Student: An arginine on one of the target's helices catches my eye, a positive charge beside a patch of valines and alanines. The target is a FIMAH domain-containing protein from Acrocarpospora corrugata, and the binder is a nanobody.

Target sequence: MQTVQTVKFSLWTSTDEISALIDRFKAERKLTPAAAVKLQVRSARVMVSEDKGRERDKKKIVKKLERFVEAVNDPKIVSDAQIKATLLRDANALIVENGGTPEN

Starting nanobody: QVQLQESGGGLVQAGGSLRLSCAASGSTFSDLNFGWYRQAPGKEREFVAAIIFIGRTNYADSVKGRFTISRDNAKNTVYLQMNSLKPEDTAVYYCAVITDRKDEASYWGQGTQVTVSS

A model of the two together, with the target as the first chain:
Amino acid sequence: MQTVQTVKFSLWTSTDEISALIDRFKAERKLTPAAAVKLQVRSARVMVSEDKGRERDKKKIVKKLERFVEAVNDPKIVSDAQIKATLLRDANALIVENGGTPEN
Amino acid sequence: QVQLQESGGGLVQAGGSLRLSCAASGSTFSDLNFGWYRQAPGKEREFVAAIIFIGRTNYADSVKGRFTISRDNAKNTVYLQMNSLKPEDTAVYYCAVITDRKDEASYWGQGTQVTVSS
């Protein structure tokens, strides 16, 4: 049996997983290509920050995650409530992991 | 602050090809995200294609497979290669910076006319 940590890790704990969700929702036509771009830009900024300084500047990573959350909360970008909840859950988990306070 | 200047528009027959260029100045080009948008008379401006700073691309369904967006960081230029053009592609095409901040202003070019005759 897998540990609880293994199950938690498989439930979208990285920016790679967020990027995969955006790609999947676009492929399922639940995000327009234009909306997907806005989310992809913001998730890519987080991913690049993680690569450069894994433990270096958690405040910078949180700020970029907050910009991602702002885009998810824009109904012009994400109108489906279930997609919004899924993306917010994963983004807020990363905010907490990096020492930030999740936005509701 | 970014300035964008489009070029390469014109009149082309259906089935033809055209390449649009967007020269960018005033900021670090390689950090920017770019999009092409178009507006036909009496219609809202619509998304055509985007290329983000890490090189990923996205296309509107109506142009996928026919249009290709690219960037040349050495020339600070974004391109839109348009193949298999149709009369419904007739529009003013705009290059824009796609912002990744809520409060950051978008930057737009002045537009270039593309007319596809049948």
């Amino acid at each position: 049996m897998q540990t609880v940590q293994t199950v938690k890790f498989s439930l979208w704990t990285s920016t790679d997983e967020i990027s995969a969700l955006i790609d999947r929702f676009k492929a399922e036509r639940k995000l327009t290509p234009a909306a997907a771009v806005k989310l992809q830009v913001r998730s890519a900024r987080v991913m690049v920050s993680e690569d450069k300084g894994r433990e270096r500047d958690k405040k910078k990573i949180v700020k970029k995650l907050e910009r991602f959350v702002e885009a998810v909360n824009d109904p012009k970008i994400v109108s489906d409530a279930q997609i919004k909840a899924t993306l917010l859950r994963d983004a807020n988990a990363l905010i907490v992991e990096n020492g930030g306070t999740p936005e509701n | 602050q970014v300035q964008l200047q489009e070029s390469g528009g014109g009149l082309v027959q259906a089935g033809g090809s055209l390449r649009l260029s967007c020269a960018a100045s005033g900021s670090t080009f390689s950090d920017l995200n770019f999009g092409w948008y178009r507006q036909a008379p009496g219609k809202e401006r619509e998304f055509v294609a985007a290329i983000i700073f890490i090189g990923r691309t996205n296309y509107a369904d109506s142009v996928k497979g026919r249009f290709t967006i690219s960037r040349d960081n050495a020339k600070n230029t974004v391109y839109l290669q348009m193949n298999s053009l149709k009369p419904e592609d007739t529009a003013v095409y705009y290059c824009a910076v796609i912002t990744d901040r809520k409060d950051e202003a978008s930057y737009w070019g002045q537009g270039t006319q593309v007319t596809v005759s049948s």

How do they meet?

Tutor: That arginine is R45, numbering sequentially along each chain, nanobody included. It forms a salt bridge with the binder's D100 in CDR3. The binder's F47, A50, I52, F53, I54 and I98 cover the target's P33, A34, V37, V41, A44 and V48. At the edge, binder R56 and D61 pair with target D23 and R29. Every structure here, and every verdict on whether binding rises, falls or holds, comes from computation rather than measurement.

Student: What does I54L do, in CDR2?

Tutor: It underperforms the starting design in silico. Isoleucine rests on the target's A44, while leucine reaches V48 instead. Both are hydrophobic and the same size, so the difference probably lies in where the side chain branches.

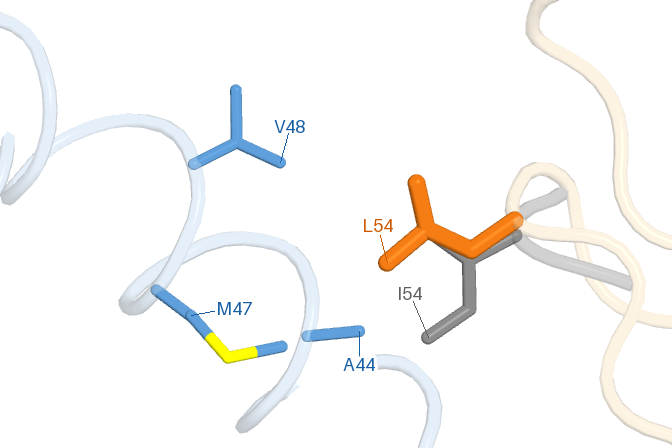
I54L near target A44, M47 and V48, with the old side chain gray, the new one orange and target residues blue. The close-ups each come from a single predicted structure, whose polar contacts are dashed; the text goes by what most predictions agree on, which may be fewer bonds.

Student: And Y59N in CDR2 with I98F in CDR3?

Tutor: That mutant scores below the start. Y59 only grazes the target's P33, whereas N59 makes a backbone hydrogen bond to K26. F98 sits on target V37 as isoleucine does. Binder D100 gains a backbone hydrogen bond to R42, but R101 leaves target R67. The bulkier ring may shift CDR3, though either edit could be responsible.

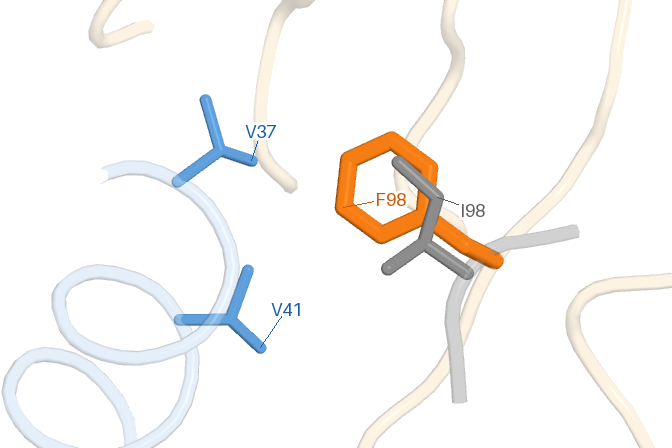
I98F beside target V37 and V41.

Student: How about A50G with R56H, both in CDR2?

Tutor: The pair is predicted to be harmful. Glycine lacks the methyl group that touches the target's V37. Histidine, shorter than arginine and mostly uncharged, loses the salt bridge to D23. Neither new residue keeps a stable hold on the target.

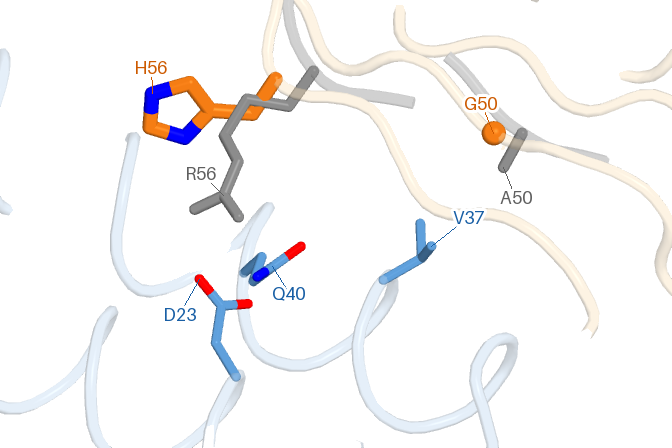
R56H and A50G with target D23, V37 and Q40.

Student: What happens with D100Y?

Tutor: It scores far below the start. The aspartate lies against the target's V41 and pairs with R45. The mutant has no reliable pose, so its contacts are unknown, but replacing a small acid with a large neutral ring presumably sacrifices that charge pairing.

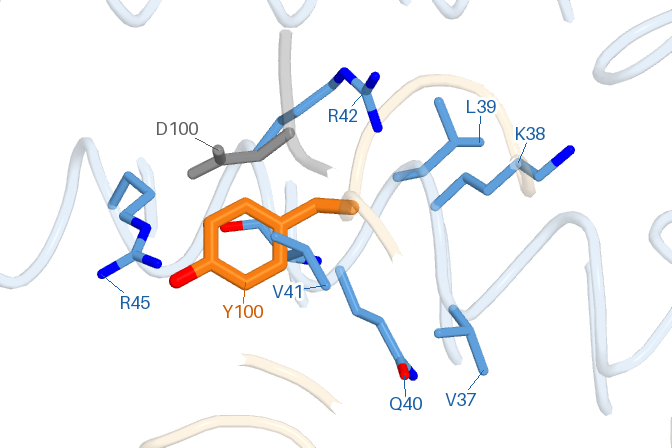
D100Y laid onto the earlier design's pose, near target V41, R42 and R45.

Student: Suppose A50G comes with R56K?

Tutor: That is predicted to be harmless, about level with the start, which remains the current lead. G50 again loses the target's V37, but lysine keeps the D23 salt bridge and also leans on Q40. This mutant differs from the histidine version only at binder position 56, which suggests that a long, positive side chain matters there.

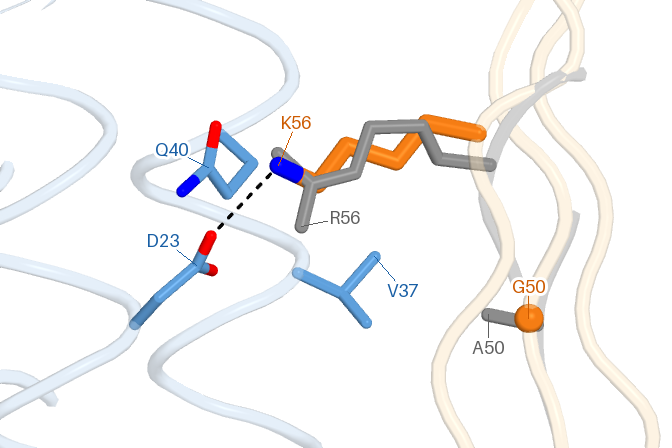
R56K and A50G with target D23, V37 and Q40.

Student: What of N58D in CDR2 together with D100G?

Tutor: This one underperforms badly in silico. In the current lead, N58 hydrogen-bonds to the target's K26 and Q40 and touches V37. No trustworthy pose emerges for the mutant. Glycine cannot pair with R45 and may loosen CDR3, but this result alone cannot separate the edits.

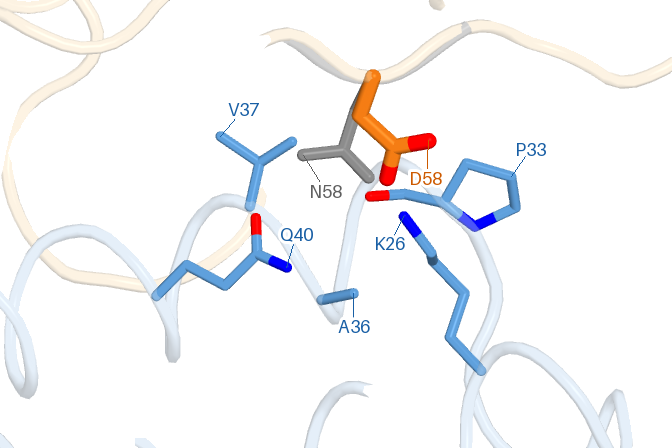
N58D laid onto the earlier design's pose, near target K26, V37 and Q40.

Student: And lysines at two positions, I54K and R56K?

Tutor: They are predicted to be very harmful, and the binder's placement becomes uncertain. The current lead has I54 on the target's A44 and R56 paired with D23. Since K56 is tolerated alongside A50G, suspicion falls on K54, which would bring a charge to a nonpolar patch near R45.

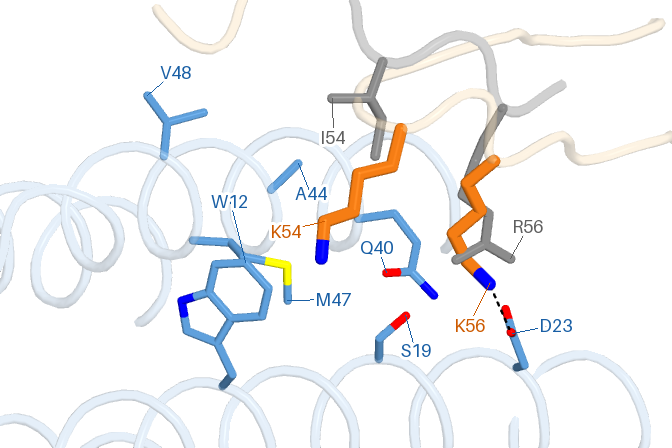
R56K and I54K with target D23, Q40, A44 and V48.

Student: Then I54Y with R56K?

Tutor: The mutant falls far below the current lead in silico. Tyrosine keeps the target's A44 and adds M47, while K56 holds D23 and touches Q40. Binder D100 gains a backbone hydrogen bond to R42 but leaves V41, and I52 and N58 both lose Q40. The large ring may pry its neighbors away from the helix.

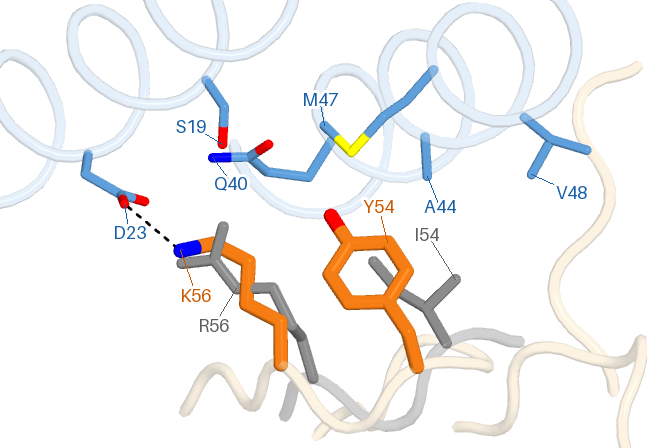
R56K and I54Y with target D23, Q40, A44 and M47.

Student: What does N58D do alone?

Tutor: It scores about the same as the current lead and is not kept. Aspartate forms a salt bridge with the target's K26 and stays on V37, but it drops the Q40 hydrogen bond and approaches the negative D23. Those effects may cancel. Binder R56 also replaces I52 against Q40. This makes D100G the likelier culprit in the earlier pair.

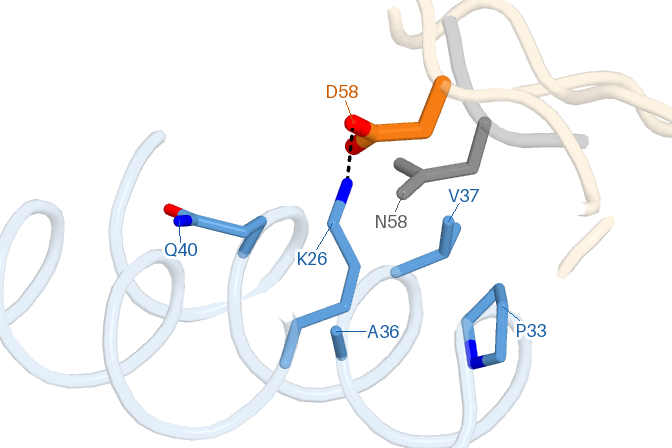
N58D among target K26, A36, V37 and Q40.

Student: How do F53D in CDR2 and I98V fare?

Tutor: They underperform by a wide margin in silico. F53 spreads across the target's A44, R45 and V48, and I98 rests on V37. The mutant yields no dependable pose. Aspartate might seem a partner for R45, but it cannot replace the ring's nonpolar surface. The shorter valine may contribute too.

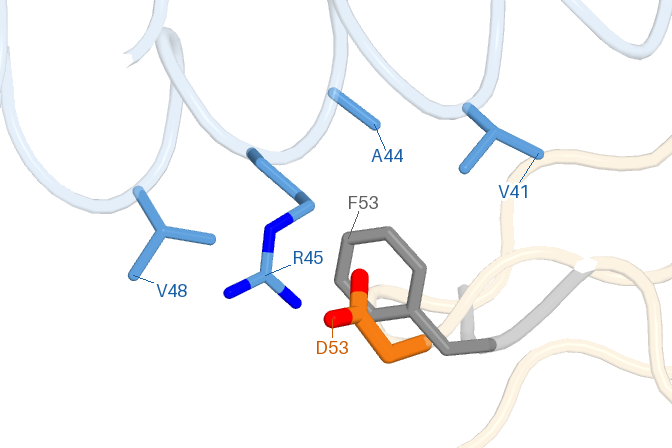
F53D facing target V41, A44, R45 and V48.

Student: What about N33S in CDR1 with I54T?

Tutor: On the current lead, they are predicted to be strongly harmful. N33 touches the target's V41 and I54 touches A44, and both replacements are smaller. Thinner packing is a possible cause, but the model cannot place this mutant reliably enough to show it.

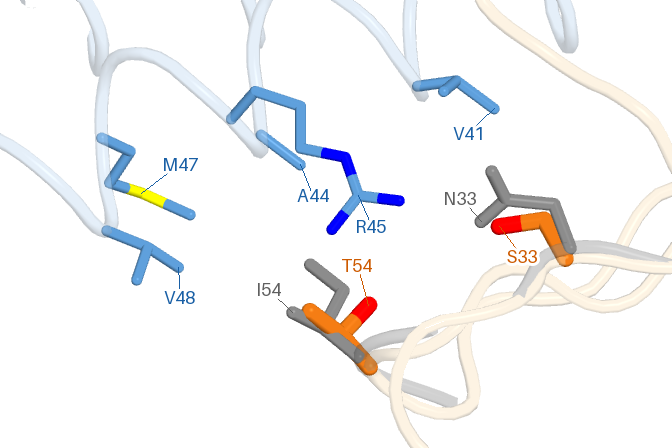
I54T and N33S laid onto the earlier design's pose, near target V41, A44 and V48.

Student: And F53W with D100H?

Tutor: That combination scores far below the current lead, with no convincing pose. Both original residues contact the target's R45. Histidine removes the negative charge facing it, and tryptophan may be too large for the space phenylalanine fills. Their effects cannot be separated.

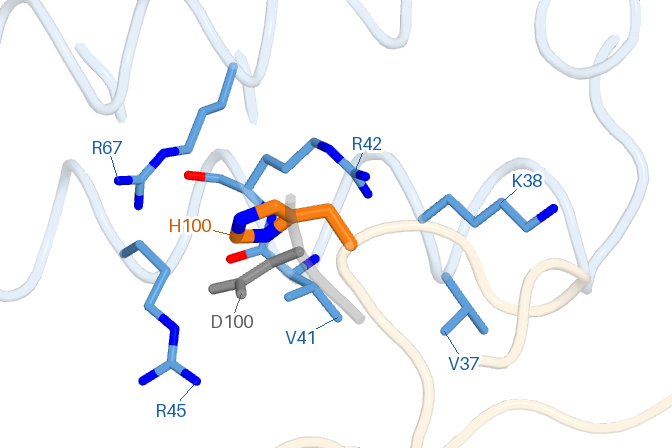
D100H laid onto the earlier design's pose, near target V41, R42 and R45.

Student: What comes of R56K with D100E?

Tutor: This mutant outperforms the start in silico and becomes the current lead. K56 keeps the target's D23 and adds Q40. E100 keeps V41 and the R45 salt bridge, and adds a backbone hydrogen bond to R42. Binder D31 in CDR1, already hydrogen-bonded to R45, now forms a salt bridge with it too. Glutamate's extra reach may let both acids engage, though neither edit appears alone.

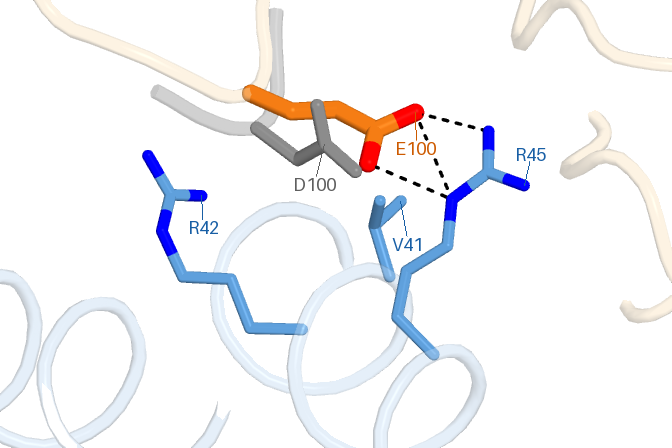
D100E with target V41, R42 and R45.

Student: On that background, what does N58L do?

Tutor: It is predicted to be helpful, and it joins the current lead. Asparagine's hydrogen bonds to the target's K26 and Q40 disappear, while leucine nestles against K26, A36 and V37. Binder Y59 gains a backbone hydrogen bond to K26, and R101 leaves R67. Lysine's long stem is nonpolar, so this spot plausibly rewards hydrophobic packing over polar bonds that water can also supply.

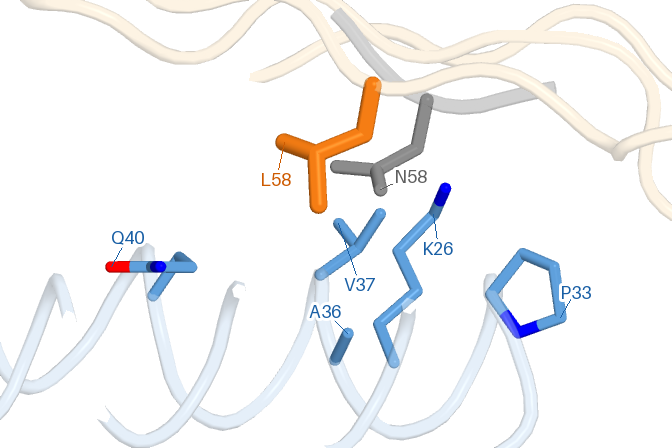
N58L among target K26, A36, V37 and Q40.

Student: And K102Y, in CDR3?

Tutor: It scores far below the current lead. Lysine only brushes the target's E70, and tyrosine only brushes R42, so the contacts do not explain so large a drop. Losing a positive charge near E70, or altering the loop's shape, might matter.

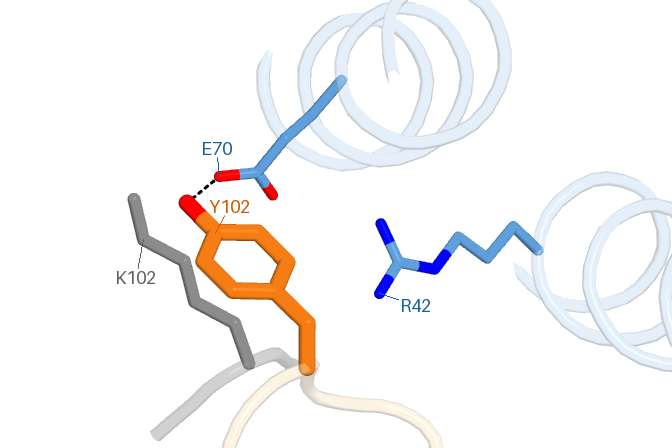
K102Y near target R42 and E70.

Student: How about D31S with F53Y?

Tutor: The prediction is that they are very harmful. Serine keeps the backbone hydrogen bond to the target's R45 but loses the salt bridge. Tyrosine stays on R45 and V48 but no longer covers A44. Both edits appear to weaken the grip around the arginine, in unknown shares.

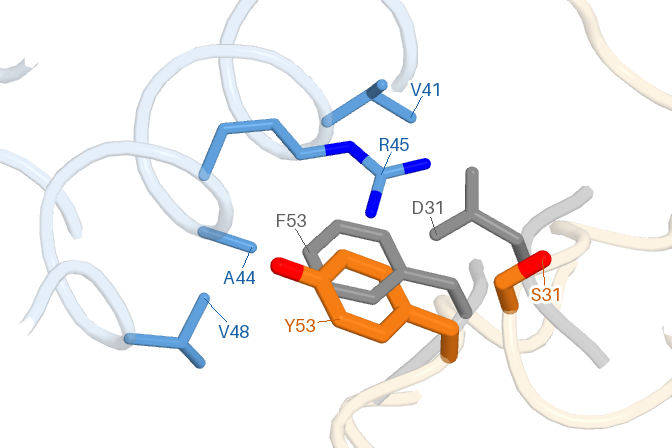
F53Y and D31S with target V41, A44, R45 and V48.

Student: What do N33S and I54T do on the current lead?

Tutor: Here they outperform it in silico, and both are carried forward. S33 only skims the target's V41, and T54 skims A44 and V48, so each gives up packing. Yet CDR3 gains: E100 lies along R45, R101 returns to R67, and K102 settles on E70. Smaller side chains may let that loop seat more closely. The same edits score far below the start when made on it, so their value seems to depend on some or all of K56, L58 and E100.

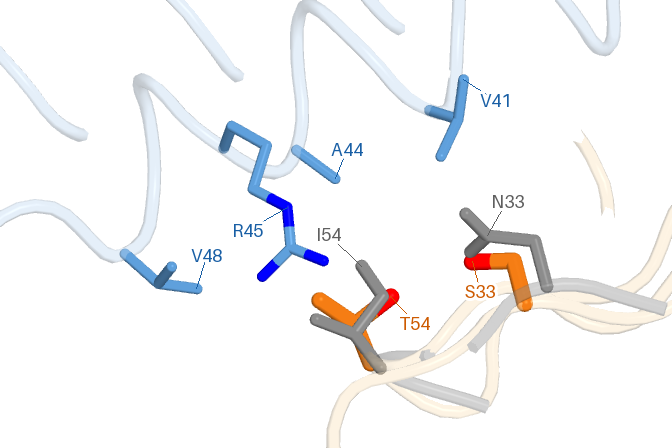
I54T and N33S with target V41, A44, R45 and V48.

Student: What does L58H do?

Tutor: It underperforms the current lead heavily in silico. Histidine keeps the target's V37 and touches Q40, but gives up leucine's contacts with K26 and A36. Binder K56 also loses both D23 and Q40. The rigid, polar ring probably fits poorly and disturbs its neighbor.

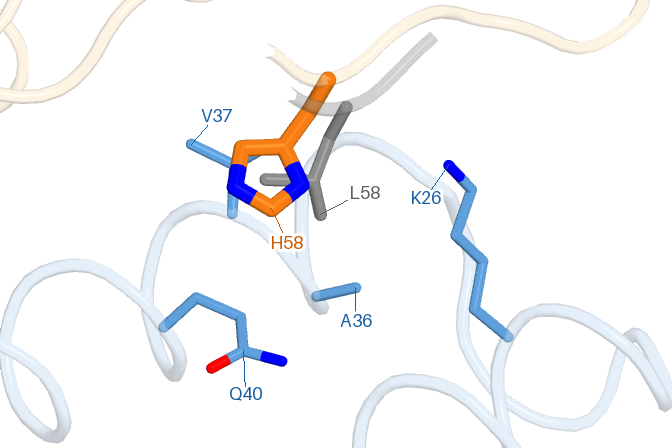
L58H among target K26, A36, V37 and Q40.

Student: Which design comes out best overall?

Tutor: The one carrying N33S, I54T, R56K, N58L and D100E. It scores far above the start, with a confidently predicted interface.

Final nanobody: QVQLQESGGGLVQAGGSLRLSCAASGSTFSDLSFGWYRQAPGKEREFVAAIIFTGKTLYADSVKGRFTISRDNAKNTVYLQMNSLKPEDTAVYYCAVITERKDEASYWGQGTQVTVSS

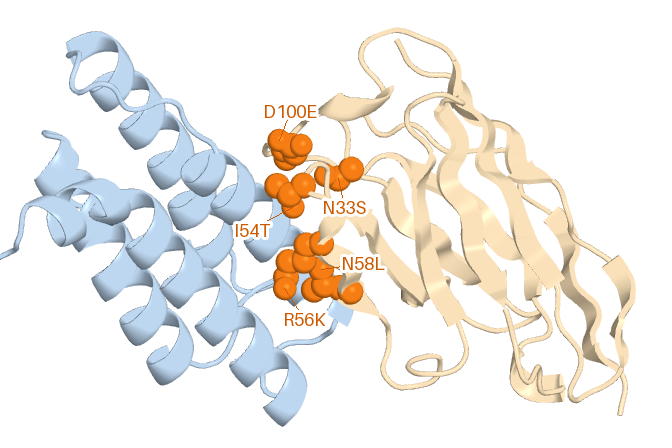
The final complex, with the target pale blue, the binder pale orange and side chains that differ from the start as orange spheres.

Student: So what does this target want from a binder?

Tutor: The predictions favor a nonpolar center bordered by matched charges. Binder F47, A50, I52 and I98 cover the surface around target V37 and V41, and F53 spans V41, A44, R45 and V48. Leucine at binder position 58 suits the K26, A36 and V37 patch best among the residues tried.

Around that center, they favor acids at binder positions 31 and 100 facing target R45, a long positive side chain at 56 facing D23, and lysine at 102 near E70. Binder D61 pairs with target R29, though no edit tests it. Small polar residues at 33 and 54 are favored as a pair, and only on the background with K56, L58 and E100.

They disfavor removing the acid at 100, histidine at 56 or 58, tyrosine at 102, and leucine, lysine or tyrosine at 54. Every mutant replacing F53 also scores far lower, always with a second edit, so keeping that phenylalanine is the cautious choice.